A helical surface that mixes isoleucine and methionine with glutamates and small polar groups sets a binder two tasks at once: to cover the nonpolar side chains, and to supply partners for the polar groups it takes out of water. Here that surface belongs to a phage head-tail connector protein from Clostridium, and the binder is a nanobody (VHH).

Target sequence: MCSINQNILEMVKSIIPGAPTNLINYYIQKATNYFLTVTNQPTVPQNAETIIVELVIIYYNKLGYEGLISSSQGSNTLNFGTDIPQYLKAEINQFINIKWV

Starting nanobody: QVQLVESGGGLVQPGGSLRLSCAASRSISDFSYVGWYRQAPGKERESVASHYRHFGPRYADSVKGRFTISRDNAKNTVYLQMNSLKPEDTAVYYCTTGSFKYRSYSWGQGTQVTVSS

Computed backbone of the complex, before any changes:
């Protein structure tokens, strides 16, 4: 659904030397979907783009290509909700969009 | 916005060394990451070194063991020590940063490194 943000892609490529673009795009998509789901945001705000980058870096370091492979085995979240450091959870929580119904 | 100014490039013989500097317009102690990428004519940009938060530094395979990234928060400066330079290291080198505190992603204007006999 969300298009790949060129700023996020270029930042990730700057931080992870040699990472293949298709793998980076996969993790960007997963991190974006996670962020939007948790925060109930319609799109990633410009001031949250570094949060997406940090999510990608953390999960790329843990899973690499195996994260792409494991999603074909029925898990698309890559344990994003269970392995996120507390400082990053706090940053994400600042973007939670609560609507009164 | 953070402004970054790279310096220290130049012409050097194969096997030589250069130290690139990147001066930042704000304190770099709050940066989530600092890094260097390069671009040679007709090639895509390539990250060569980075340091992200409390993770150790990372290097492209082509520069491992030859390049070292470092930072001096007191001087607001990021460095790239380049040893054992090769002609294929010829490129424009750019410093880059990202900061959660400033909600920004910045890169400089670049500094030319030329390695030729």

All structures below are computational predictions, and every outcome is calculated from the modelled interface rather than measured. Numbering runs sequentially along each chain and follows no antibody scheme. Swaps are made in the nanobody's binding loops (CDRs), and each mutant is built on and compared with the current lead. At first this is the starting design, which the calculation cannot place reliably on the target.

Tyr33 to Val in CDR1, together with Tyr59 to Val in CDR2, is predicted to weaken binding. Both swaps trade an aromatic ring and its hydroxyl for a short branched side chain. Neither design has a dependable pose, so the loss cannot be traced to a contact.

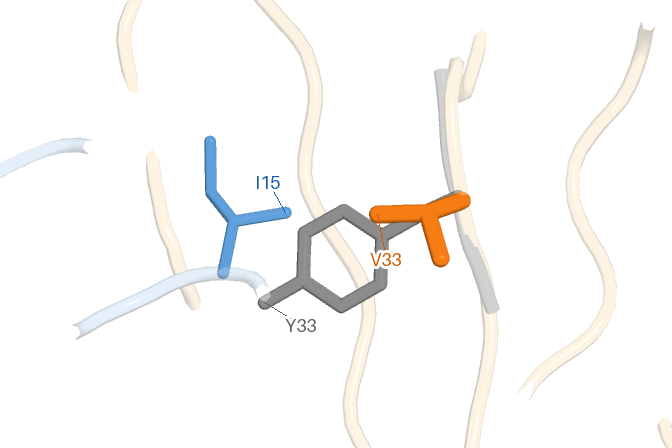
Tyr33 to Val beside target Ile15, with the old side chain in gray, the new one in orange and target residues in blue. Only one of the repeated predictions is pictured each time, with dashes for its possible hydrogen bonds; a bond that most other predictions lack is treated as absent in the text.

With Phe55 to Arg and Arg58 to Gly, predicted affinity decreases. The pair moves a positive charge along CDR2, removes a ring and adds backbone freedom, and these effects cannot be separated.

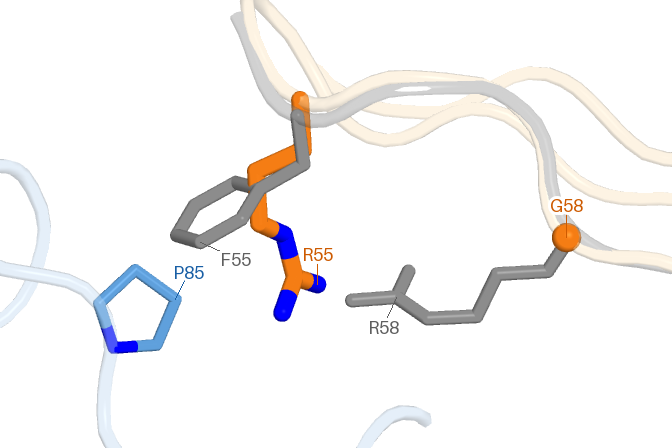
Phe55 to Arg and Arg58 to Gly, shown with target Pro85.

Ser50 to Tyr in CDR2 and Ser104 to Val in CDR3 leave predicted binding about the same. Enlarging the two serines does not settle how the nanobody docks, and the swaps are not kept.

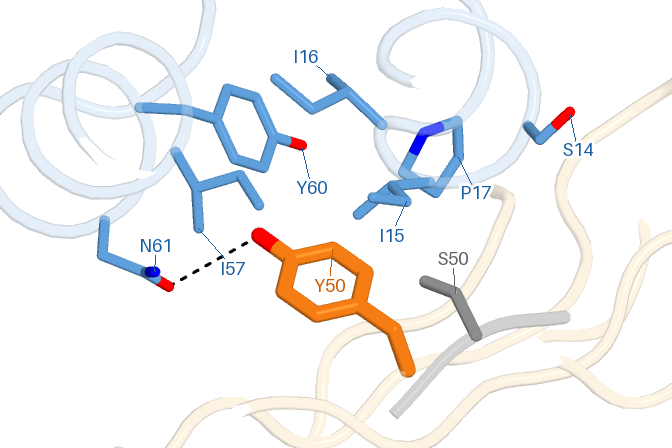
Ser50 to Tyr among target residues Ser14 through Pro17, Ile57, Tyr60 and Asn61.

Tyr52 to Gly is disfavored by the calculation. Removing this CDR2 side chain may cost packing surface or loosen the loop, although the docking is too uncertain to confirm either.

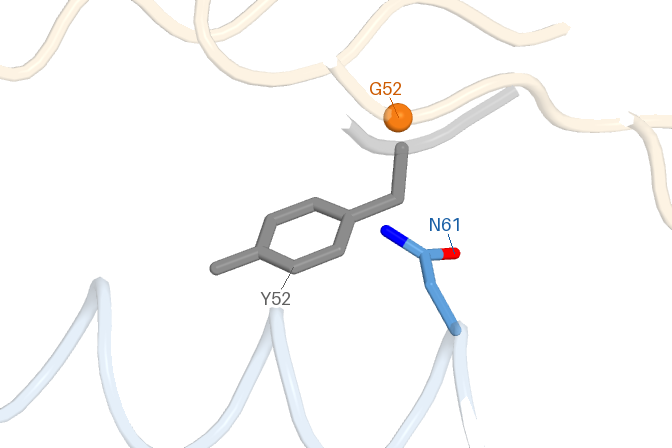
Tyr52 to Gly, shown with target Asn61.

The mutant combining Arg58 to Pro with Tyr105 to Phe is predicted to bind worse. Proline removes a charge and restricts the CDR2 backbone, while phenylalanine takes a hydroxyl from CDR3. Either could be responsible.

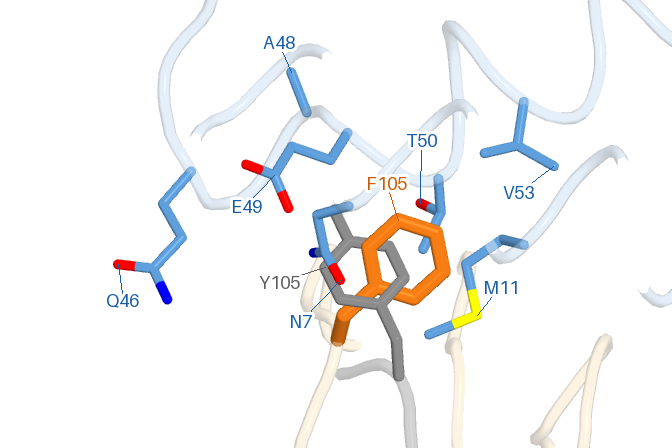
Tyr105 to Phe with target residues including Asn7, Met11, Glu49 and Thr50.

Phe100 to Tyr lowers predicted affinity. The only addition to this CDR3 ring is a hydroxyl, a group that is costly to bury without a partner, but no reliable contacts show whether that happens here.

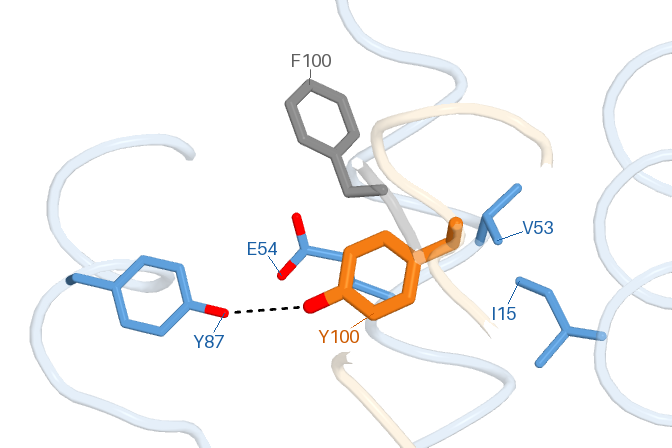
Phe100 to Tyr with target Ile15, Val53, Glu54 and Tyr87.

Arg58 to Lys is predicted to weaken binding. Since the positive charge is retained, the difference may lie in arginine's longer reach or its flat guanidinium group, which can donate hydrogen bonds in several directions.

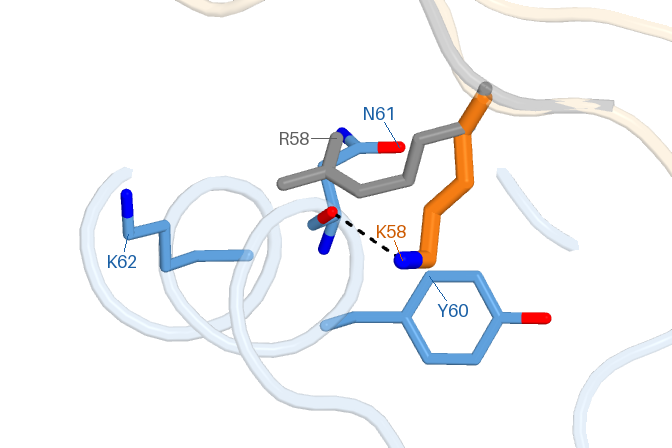
Arg58 to Lys with target Tyr60, Asn61 and Lys62.

When Tyr33 to Arg is paired with Arg53 to Lys, predicted affinity decreases. CDR1 exchanges a ring for a charge, and CDR2 exchanges one basic group for another. The share of each in the loss is unknown.

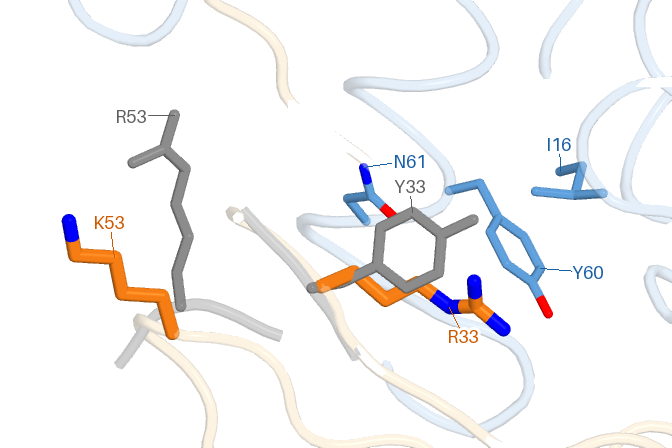
Tyr33 to Arg and Arg53 to Lys with target Ile16, Tyr60 and Asn61.

Arg53 to His with Tyr105 to Asp is disfavored by the calculation. Both swaps make the nanobody more negative, which might suit a glutamate-bearing surface poorly, though this is an inference from composition alone.

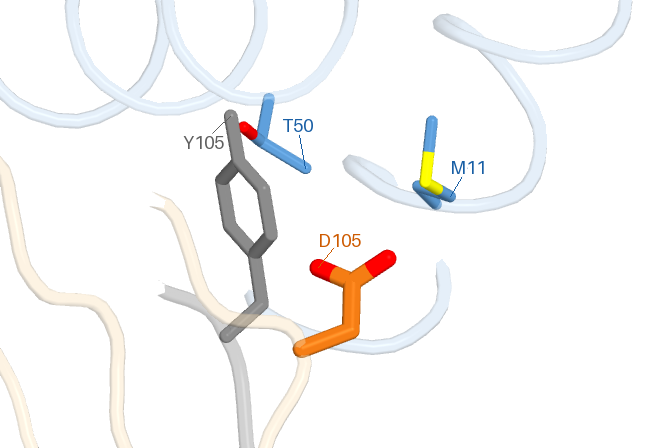
Tyr105 to Asp with target Met11 and Thr50.

Gly98 to Ile and Arg103 to Ile give a mutant that is predicted to bind worse. CDR3 becomes more hydrophobic and loses a flexible glycine, and its position on the target stays unresolved.

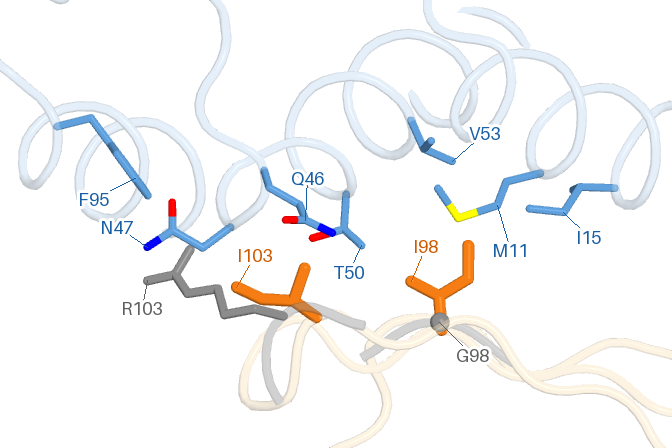
Gly98 to Ile and Arg103 to Ile with target residues including Met11, Ile15, Gln46 and Thr50.

Tyr33 to Glu decreases predicted affinity. This swap isolates position 33 and suggests that a neutral aromatic ring serves better there than a carboxylate.

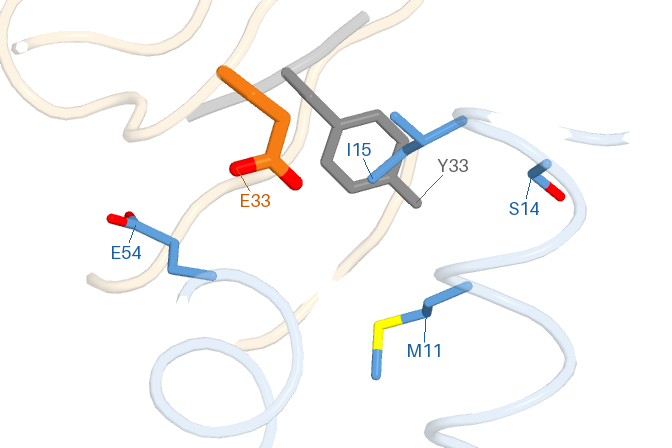
Tyr33 to Glu with target Met11, Ser14, Ile15 and Glu54.

Tyr33 to Asn combined with Tyr52 to Gly is predicted to weaken binding. Two rings are lost, but the glycine swap is already disfavored alone, so the result says little about asparagine.

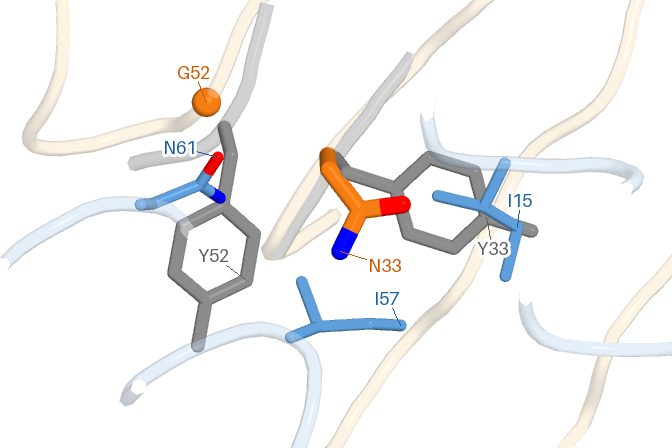
Tyr33 to Asn and Tyr52 to Gly with target Ile15, Ile57 and Asn61.

With Ser50 to Asn and Arg58 to Ser, the nanobody is predicted to bind worse. Every mutant lacking Arg58 has fared this way, which points to a useful role for it, although only the lysine swap tests it alone.

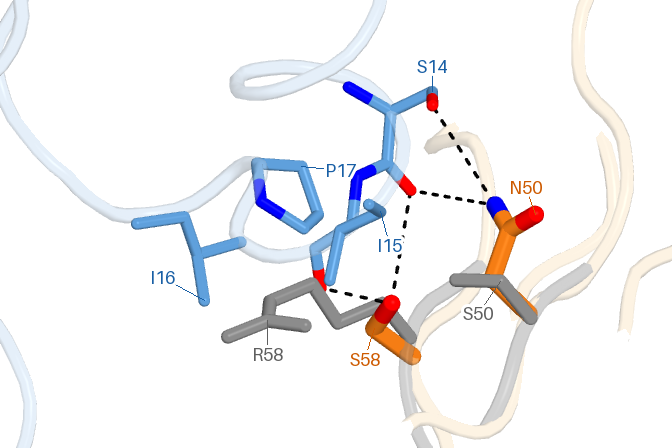
Ser50 to Asn and Arg58 to Ser with target Ser14, Ile15, Ile16 and Pro17.

Tyr52 to Asn is disfavored by the calculation, and the starting design remains the current lead. Because asparagine and glycine both fall short, loss of the tyrosine side chain is a likelier common cause than glycine's flexibility.

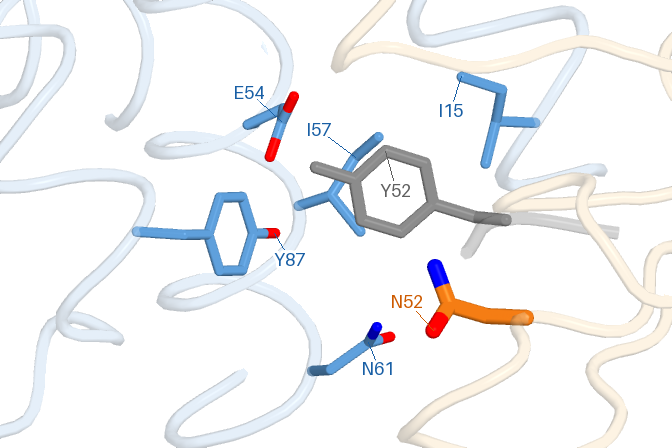
Tyr52 to Asn with target Ile15, Glu54, Ile57, Asn61 and Tyr87.

With Tyr102 to Ser and Arg103 to Ser, predicted affinity increases greatly, and this mutant becomes the current lead. The nanobody now takes a pose definite enough to read, yet neither new CDR3 serine touches the target consistently, so their own contacts do not explain the gain. One possibility is that the bulky tyrosine, the charged arginine or both hinder docking, and that smaller side chains let the other loops settle. In CDR2, Ser50 now rests against target Ile15, and Phe55 lies on the helix bearing target Ile57 and Ile58.

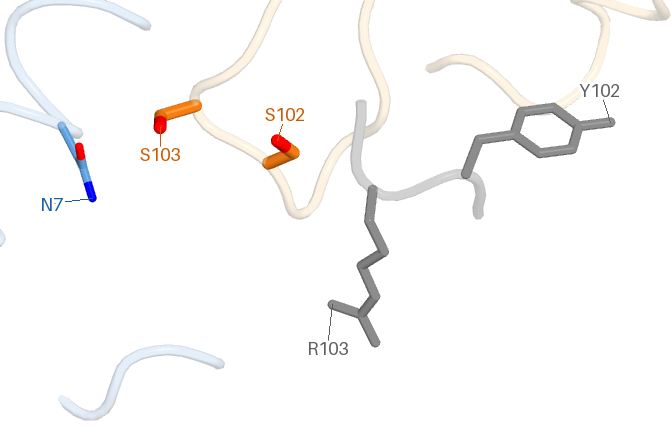
Tyr102 to Ser and Arg103 to Ser, shown with target Asn7.

Ser50 to Tyr with Phe55 to Leu is predicted to weaken binding severely. In the current lead, Ser50 fits closely against target Ile15 and hydrogen-bonds to its backbone, while Phe55 covers target Glu54, Ile57 and Ile58. The mutant can no longer be placed with confidence and is set aside. Tyrosine may be too long to preserve the backbone bond, and leucine offers less flat surface than phenylalanine. The earlier mutant containing Tyr50 is about neutral, but its parent has no defined pose to lose, so it does not reveal which swap matters here.

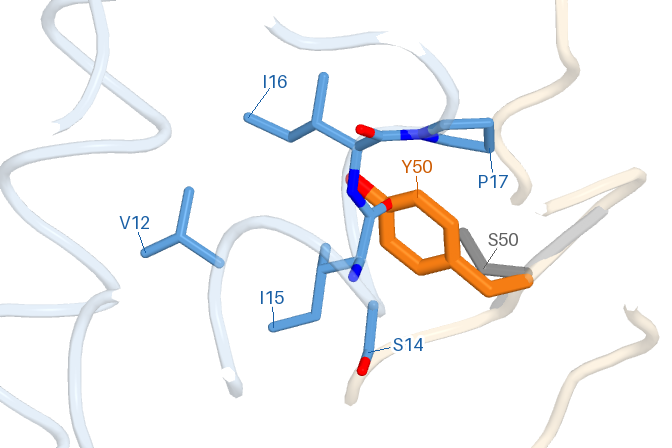
Ser50 to Tyr with target Val12 and Ser14 through Pro17.

Phe31 to Tyr with Phe100 to Arg is favored by the calculation, and both swaps pass into the current lead. Position 31 in CDR1 makes no lasting contact with either ring. At position 100, a phenylalanine that leans on target Thr50 gives way to an arginine that forms salt bridges with target Glu54 and Glu91. This charge pairing is a plausible source of the gain, although no mutant isolates it.

The rest of the interface also shifts. Nanobody Arg58 moves from target Ile15 to Pro17, Ser103 gains a hydrogen bond to target Gln46, and Tyr105 comes into contact with target Met11.

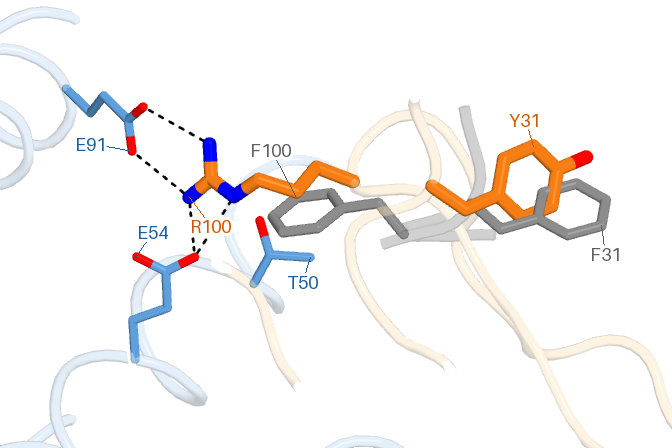
Phe31 to Tyr and Phe100 to Arg with target Thr50, Glu54 and Glu91.

Tyr105 to Lys is predicted to strengthen binding and is carried forward. The tyrosine lies against target Met11 and Ser14, and lysine keeps both contacts while adding a hydrogen bond to Ser14. Its methylene chain apparently substitutes for the ring, with a flexible donor at the tip. Phenylalanine and aspartate, tried here earlier in paired swaps, have no such donor. Elsewhere, Tyr33 gains contact with target Met11, and Ser103 settles against target Asn7 and Ile8 while giving up its bond to Gln46. Nanobody Arg58 loses touch with target Pro17.

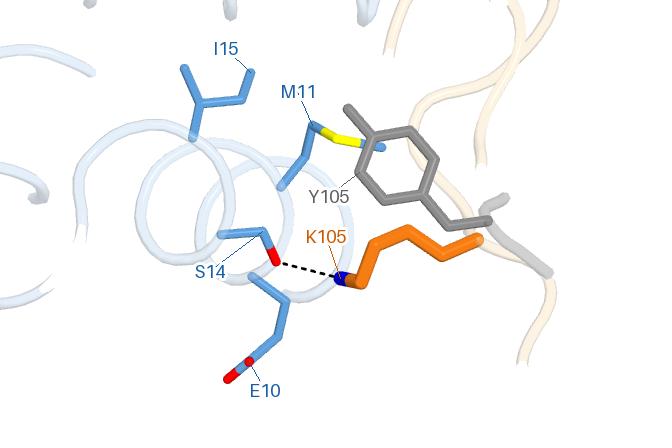
Tyr105 to Lys with target Glu10, Met11, Ser14 and Ile15.

Arg53 to Lys sharply decreases predicted affinity, and the current lead stands. Arg53 lies along target Glu54 and forms a salt bridge with it, whereas the lysine mutant has no reliable pose. Positive charge alone therefore seems insufficient. The reach of arginine, and the fit of its planar guanidinium to a carboxylate, probably matter as well.

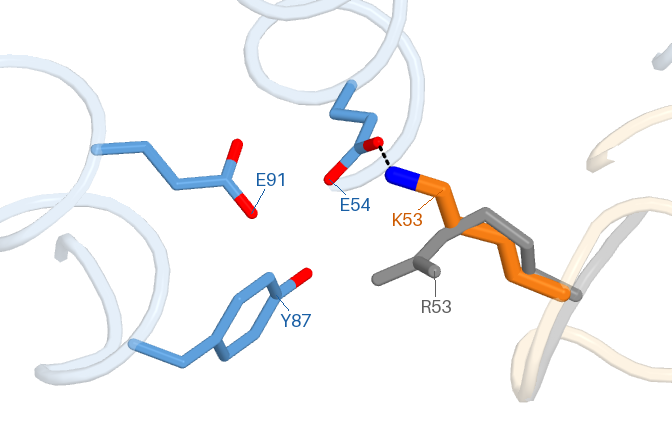
Arg53 to Lys with target Glu54, Tyr87 and Glu91.

The best design overall carries Phe31 to Tyr, Phe100 to Arg, Tyr102 to Ser, Arg103 to Ser and Tyr105 to Lys. It is predicted to bind far better than the starting nanobody, although confidence in its modelled interface is only moderate.

Final nanobody: QVQLVESGGGLVQPGGSLRLSCAASRSISDYSYVGWYRQAPGKERESVASHYRHFGPRYADSVKGRFTISRDNAKNTVYLQMNSLKPEDTAVYYCTTGSRKSSSKSWGQGTQVTVSS

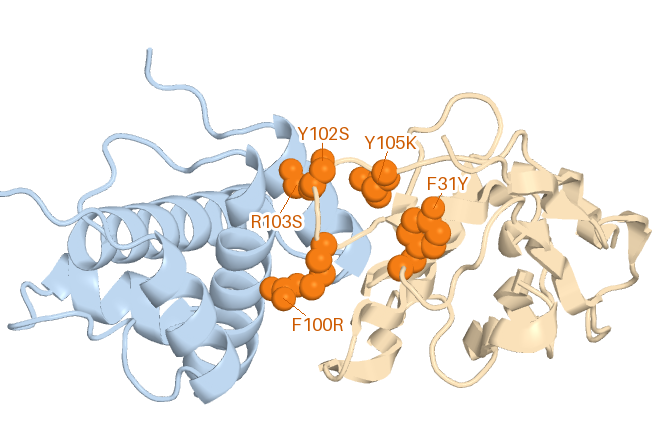
The whole final complex, with the target in pale blue, the nanobody in pale orange and side chains that differ from the start as orange spheres.

For this target, the predictions favor arginines facing the acidic patch and aromatic rings over the neighboring nonpolar surface. Nanobody Arg53 and Arg100 both pair with target Glu54, and Arg100 also reaches target Glu91 while its backbone bonds to Thr50. Among the rings, Tyr33 covers target Met11, Ser14 and Ile15, Tyr52 spans target Ile15 and Ile57 and bonds to Glu54, and Phe55 lies over target Glu54, Ile57 and Ile58.

Around this core, the modelled interface relies on hydrogen-bonding side chains. Target Ser14 is held by the nanobody's Lys105 and framework Tyr37 and Ser47, and a small Ser50 reaches the backbone of target Ile15. His54 bonds to target Tyr87, and Arg58 bonds to target Asn61 while touching Ile16. At CDR3 positions 102 and 103, the calculation favors a pair of small polar residues, with Ser103 ultimately bonding to target Glu49.

The predictions argue against treating lysine as equivalent to arginine at positions 53 and 58, against stripping the rings from positions 33 and 52, and against keeping the bulky tyrosine and arginine pair at 102 and 103. They also disfavor enlarging Ser50 while trimming Phe55, although those two effects remain unseparated.